# Shaping a nanobody against a Vibrio GreA/GreB domain protein

The target is a Vibrio protein containing a GreA/GreB transcription elongation factor C-terminal domain, and the sequence here may be just one domain of it.

Target sequence: MEDIYPYENFDIKRRANIGDRVKFFDEERNKSYQIILVSNKKSNPNDGLISIYSYLGSSIFRLSENDNFELYIFGEKRKYKIKNISHEKTINNKR

Starting nanobody: QVQLQESGGGLVQAGGSLRLSCTTSGFDFDDYEYSWFRQAPGEEREFVGEIDVLFDETRYADSVKGRFTISRDNAKNTFYLQMNSLKTEDTAVYYCARARYGRRSNSERGYDPWGQGTQVTVSS

Residues are numbered sequentially along each chain, without an antibody numbering scheme. All structures and outcomes here are computed predictions, untested by experiment.

The target's site combines a hydrophobic cluster (Phe24, Tyr33, Leu56, Leu71, Ile73 and Tyr80) with a loop bearing Phe74, followed by the charged Glu76 and Arg78. At the start, binder Phe55 in CDR2 rests against the cluster, while binder Glu33, Glu50, Asp52, Glu57 and Arg59 gather around target Phe74. Each step modifies the parent sequence, meaning the best design so far, and is compared with it.

## 1. D31W and N106A

Together, D31W and N106A are predicted to diminish binding. Binder Asp31 in CDR1 only grazes target Ser54 and Tyr55, and binder Asn106 in CDR3 brushes target Gly75. The variant has no reliable pose. Tryptophan may be too bulky here, but such faint contacts cannot settle the cause. The parent sequence stays.

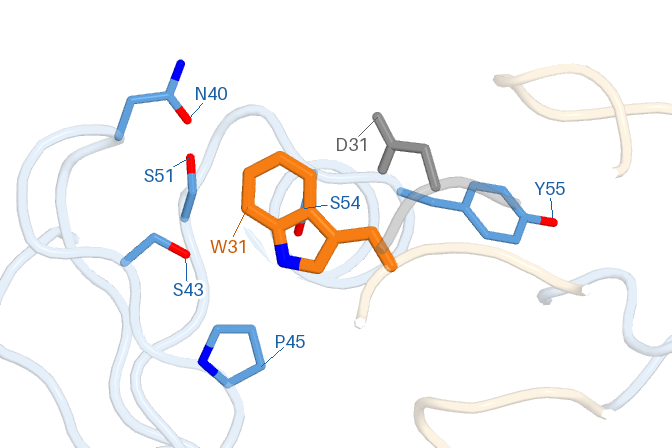
D31W near target Ser54 and Tyr55, with the old side chain gray, the new one orange and target residues blue. Here and below, any dashes link polar atoms that lie close in one sampled model; some don't hold up in repeat predictions, and the text doesn't count them.

## 2. F29Y and G102P

The pair F29Y and G102P is predicted to boost binding and gives the new parent sequence. Neither ring at binder position 29 holds a steady contact, and binder Pro102 only skims target Tyr55. The pose shifts, however: binder Tyr101 meets target Tyr55 in place of binder Arg103, binder Asn74 reaches target Asn46, and binder Ser105 leaves target Tyr72. Proline may stiffen CDR3 in a useful shape, though neither change is tested alone.

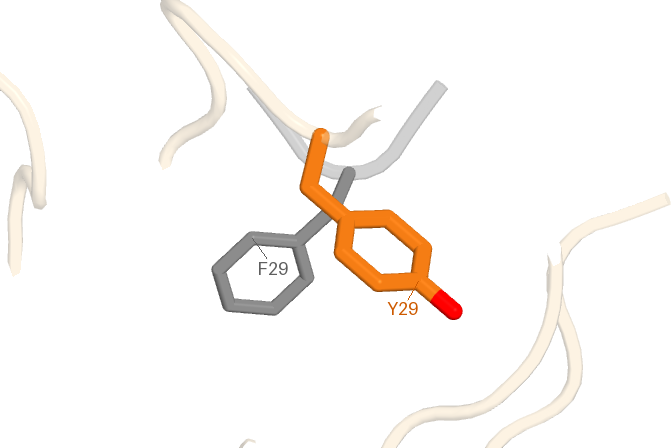
F29Y, with no target residue near enough to draw.

## 3. E33D and R109G

With E33D and R109G, predicted binding diminishes, so neither is kept. Binder Glu33 lies against target Phe74 and hydrogen-bonds to its backbone. Asp33 keeps the packing but loses the bond, perhaps because it is one carbon shorter. Binder position 109 has no lasting contact either way, and new packing of binder Tyr32 against target Ser54 and Tyr55 evidently does not compensate.

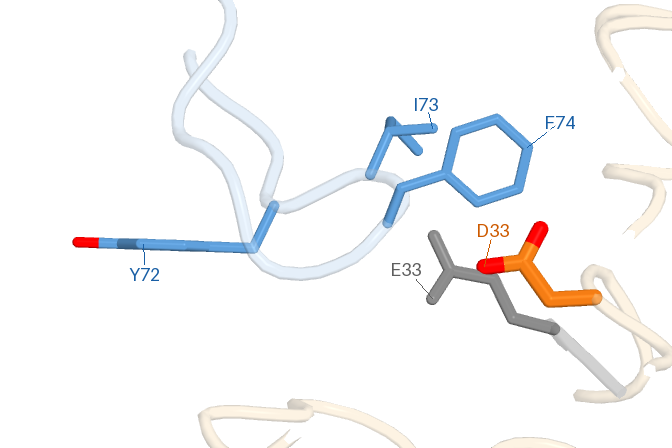
E33D beside target Tyr72, Ile73 and Phe74.

## 4. D30V and E33L

D30V and E33L are predicted to diminish binding sharply. In the parent sequence, which stands, binder Asp30 touches target Ser54 and binder Glu33 bonds to the target Phe74 backbone. The variant cannot be placed with confidence. Valine and leucine side chains form no hydrogen bonds, so CDR1 may need polarity at one or both positions.

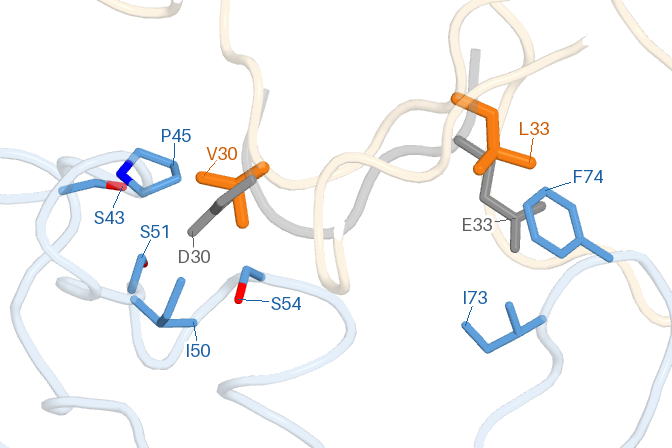
D30V and E33L with target Pro45, Ser54, Ile73 and Phe74.

## 5. E33D and V53T

Combining E33D with V53T is predicted to boost binding, and both carry forward. Binder Asp33 again touches target Phe74 without the hydrogen bond. Binder position 53 makes no steady contact before or after, but its neighbour Leu54 moves from target Leu56 to target Tyr55 and Ile73. Since E33D also appears in step 3, the accompanying change seems to matter: Thr53 may help settle CDR2, Gly109 may have been costly, or both.

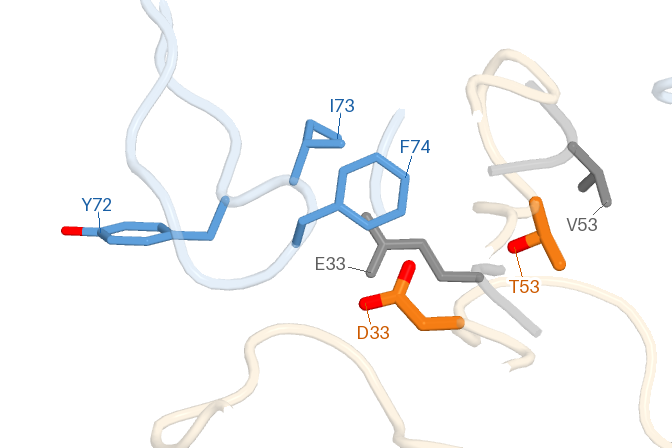
E33D and V53T near target Tyr72, Ile73 and Phe74.

## 6. D33F and E50K

This step makes D33F and E50K, which are predicted to diminish binding greatly and are dropped. Binder Asp33 and Glu50 both lie against target Phe74, and no dependable pose emerges once they are replaced. A large ring could crowd that target residue, while lysine reverses a charge beside it.

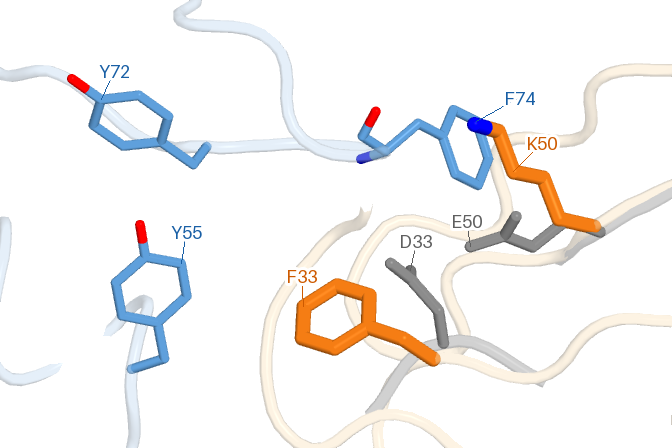
D33F and E50K laid onto the parent's pose, with target Tyr55, Tyr72 and Phe74.

## 7. D31Q and F55W

After D31Q and F55W, predicted binding is much diminished, and the parent sequence remains. Binder Asp31 by now contacts target Ser54 and Tyr55, hydrogen-bonding to the latter's backbone, while binder Phe55 occupies the hydrophobic cluster. The variant's placement is uncertain. Tryptophan may overfill a space suited to phenylalanine, or the longer glutamine may miss the backbone bond.

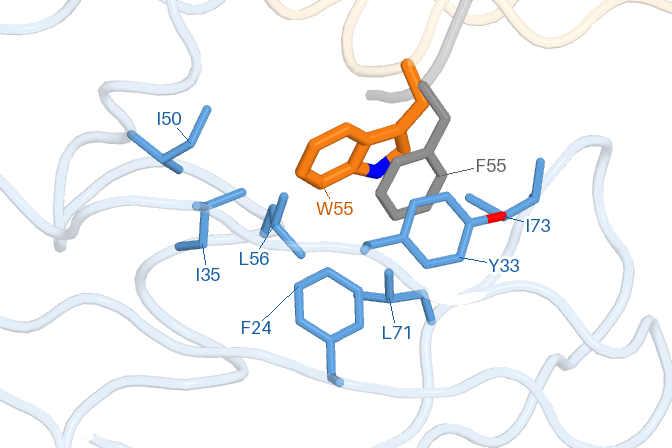
F55W overlaid on the parent's pose among target Phe24, Tyr33, Leu56, Leu71 and Ile73.

## 8. I51L and P102L

I51L with P102L is predicted to diminish binding strongly and is set aside. The light contacts persist, from binder position 51 to target Phe74 and from binder position 102 to target Tyr55 and Tyr72. The losses lie elsewhere: binder Asp31 gives up target Ser54 and its bond to target Tyr55, and binder Asp33 leaves target Phe74. This suggests that residues with little contact can matter by shaping the loops.

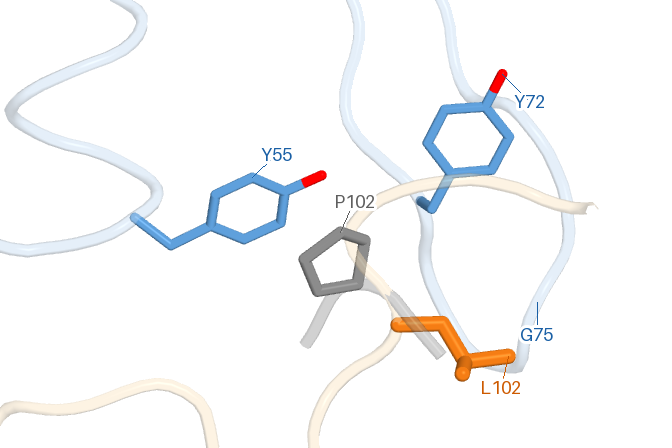
P102L beside target Tyr55, Tyr72 and Gly75.

## 9. D52S and E57A

The changes D52S and E57A greatly diminish predicted binding, so the parent sequence holds. Both new side chains still touch target Phe74. However, binder Ser52 loses target Ile73, and binder Ala57 lacks the glutamate's salt bridge to target Arg78 and hydrogen bond to target Tyr33. Binder Asp31 also slips off target Ser54. Lost reach and lost charge plausibly both contribute.

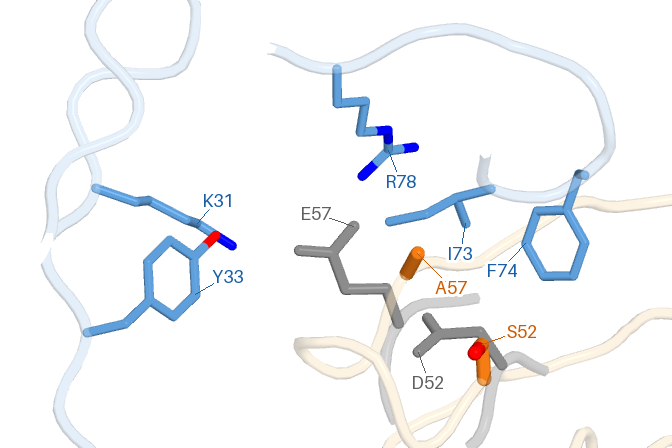
E57A and D52S with target Tyr33, Ile73, Phe74 and Arg78.

## 10. D52M and Y101L

Introducing D52M and Y101L is predicted to diminish binding, and neither is retained. Binder Met52 keeps the aspartate's contacts with target Ile73 and Phe74. Binder Leu101 holds target Tyr55 but loses target Ile73, and binder Asp33 parts from target Phe74. Leucine may be too short to span what the tyrosine ring does, although the missing charge at binder position 52 could also matter.

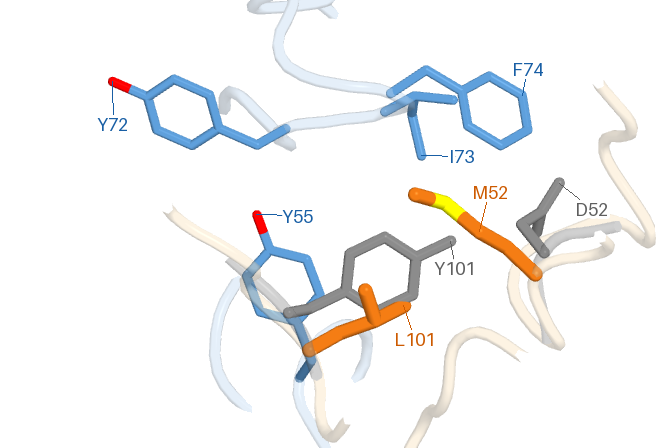
D52M and Y101L against target Tyr55, Tyr72, Ile73 and Phe74.

## 11. T58L and R103T

T58L and R103T are predicted to diminish binding substantially and are discarded. Binder Thr58 just brushes target Phe74, whereas binder Arg103 now rests against it. The variant finds no convincing pose. Arginine's long side chain can lie along an aromatic ring, which a short, branched threonine may fail to imitate, though binder Leu58 could share the blame.

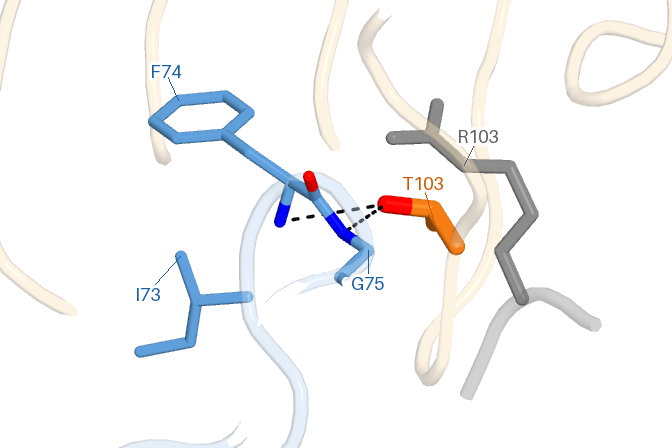
R103T near target Ile73, Phe74 and Gly75.

## 12. Y29F and D52L

With Y29F and D52L, binding is predicted to diminish steeply, leaving the parent sequence in place. Binder Tyr29 only grazes target Ser43, while binder Asp52 sits against target Ile73 and Phe74. No trustworthy pose results. Leucine might seem a natural match for those hydrophobic neighbours, but the aspartate may help organize the binder's own loops. The reversal at binder position 29 clouds that reading.

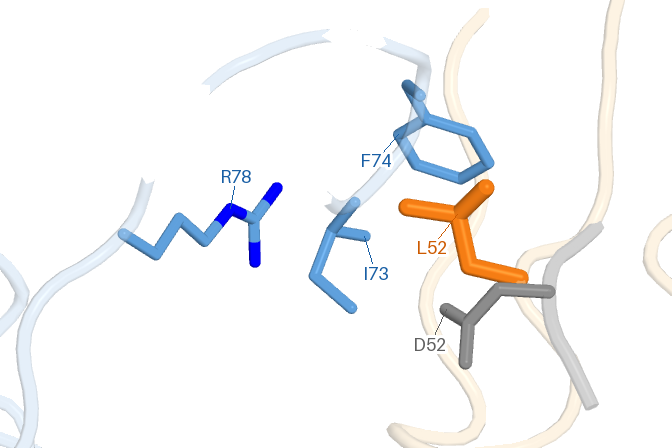
D52L laid onto the parent's pose, with target Ile73, Phe74 and Arg78.

## 13. D33P and R59A

Pairing D33P with R59A is predicted to diminish binding severely, and both are dropped. Binder Asp33 and Arg59 each contact target Phe74, and without them the pose is unresolved. Proline may distort CDR1, while alanine removes most of a side chain that helps enclose the target's ring.

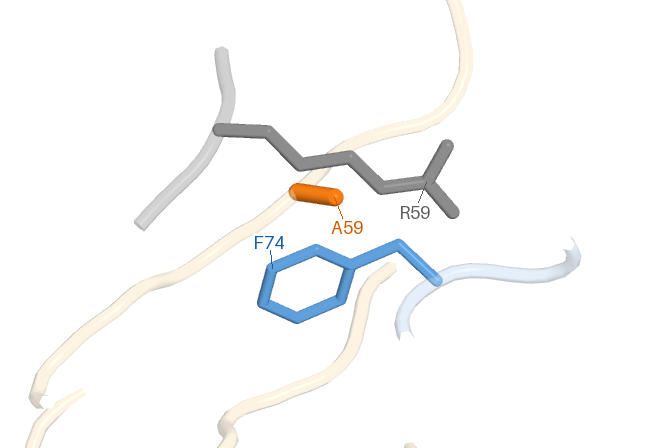
R59A beside target Phe74.

## 14. E50M and D52K

E50M and D52K leave predicted binding far weaker, so the parent sequence continues. Binder Glu50 touches target Phe74, and binder Asp52 touches target Ile73 and Phe74. The variant has no reliable placement. As in step 6, two acids give way to a hydrophobic residue and a lysine, which may upset both fit and charge balance.

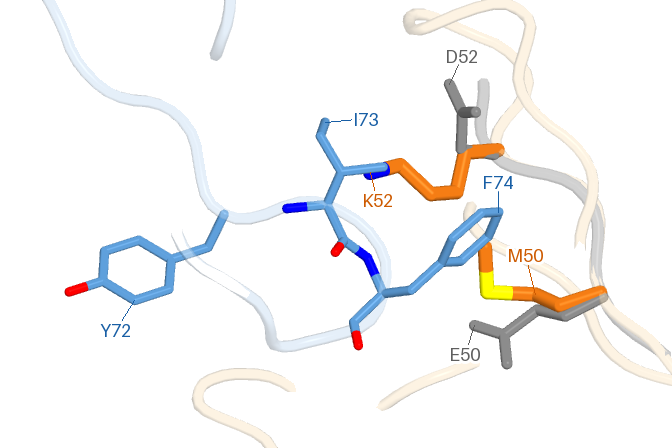
D52K and E50M overlaid on the parent's pose, near target Tyr72, Ile73 and Phe74.

## 15. F55V and R59W

The combination of F55V and R59W is predicted to diminish binding greatly and is not kept. Binder Phe55 spans the hydrophobic cluster and binder Arg59 borders target Phe74, but their replacements yield no clear pose. Valine probably underfills the cluster, and tryptophan may crowd the target loop. Read with step 7, this hints that hydrophobicity at binder position 55 must come in a matching size.

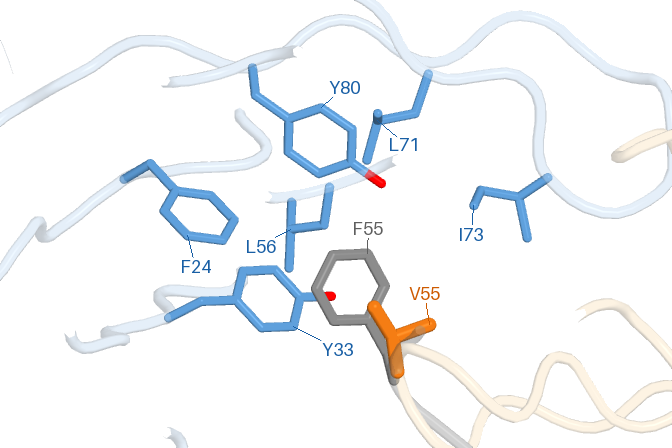
F55V laid onto the parent's pose among target Phe24, Tyr33, Leu56, Leu71, Ile73 and Tyr80.

## 16. Y34I and D56G

Y34I and D56G are predicted to boost binding, and both enter the parent sequence. Neither binder position steadily touches the target, before or after. Elsewhere, binder Asp33 and Arg59 gain hydrogen bonds to the target Phe74 backbone, and Arg59 forms a salt bridge with target Glu76. The effect looks indirect: glycine may ease the CDR2 turn, or isoleucine may adjust the packing beneath CDR1.

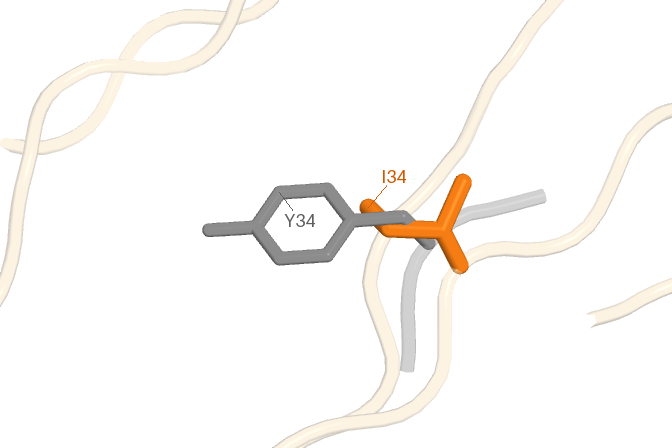
Y34I, with no target residue close enough to show.

## 17. R59Y and S105K

Making R59Y and S105K is predicted to diminish binding sharply, so the parent sequence stays. Binder Arg59 lies against target Phe74, bonds to its backbone and pairs with target Glu76, while binder Ser105 merely skims target Gly75. The variant cannot be confidently positioned. Tyrosine cannot supply the salt bridge, a likely cost, though the added lysine may also interfere.

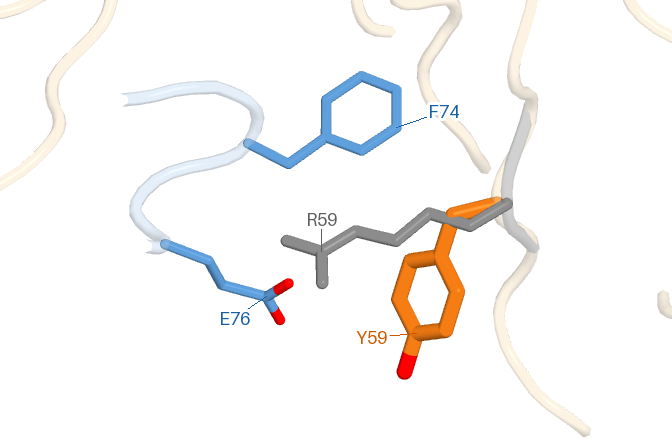
R59Y overlaid on the parent's pose, with target Phe74 and Glu76.

## What this target wants from a binder

The best design overall comes from step 16: QVQLQESGGGLVQAGGSLRLSCTTSGFDYDDYDISWFRQAPGEEREFVGEIDTLFGETRYADSVKGRFTISRDNAKNTFYLQMNSLKTEDTAVYYCARARYPRRSNSERGYDPWGQGTQVTVSS

It carries F29Y, E33D, Y34I, V53T, D56G and G102P. It is predicted to bind far better than the starting nanobody, with moderate confidence in the modelled interface.

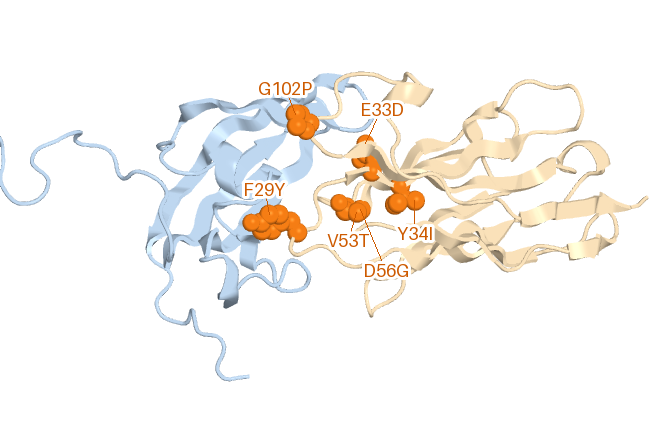
The whole final complex, with the target pale blue, the binder pale orange and side chains that differ from the start as orange spheres.

The predictions favor a phenylalanine at binder position 55 to fill the target's hydrophobic cluster. Around target Phe74, they favor the binder's acidic Asp33, Glu50 and Asp52 alongside its long Arg59 and Arg103, a set that both packs against the loop and hydrogen-bonds to its backbone. Complementary charges add to this, with binder Glu57 facing target Arg78 and binder Arg59 facing target Glu76. Target Tyr55 offers another anchor, met by binder Asp31, Leu54, Tyr101 and Pro102.

Every predicted gain includes a change at a position with little direct contact, so supporting residues such as binder Tyr29, Ile34, Thr53 and Gly56 are worth keeping. Because changes come in pairs, preferences at single positions remain inferences. Within that limit, the predictions argue against resizing binder Phe55, replacing binder Arg59 or Pro102, or trading the acids around target Phe74 for hydrophobic or positively charged side chains.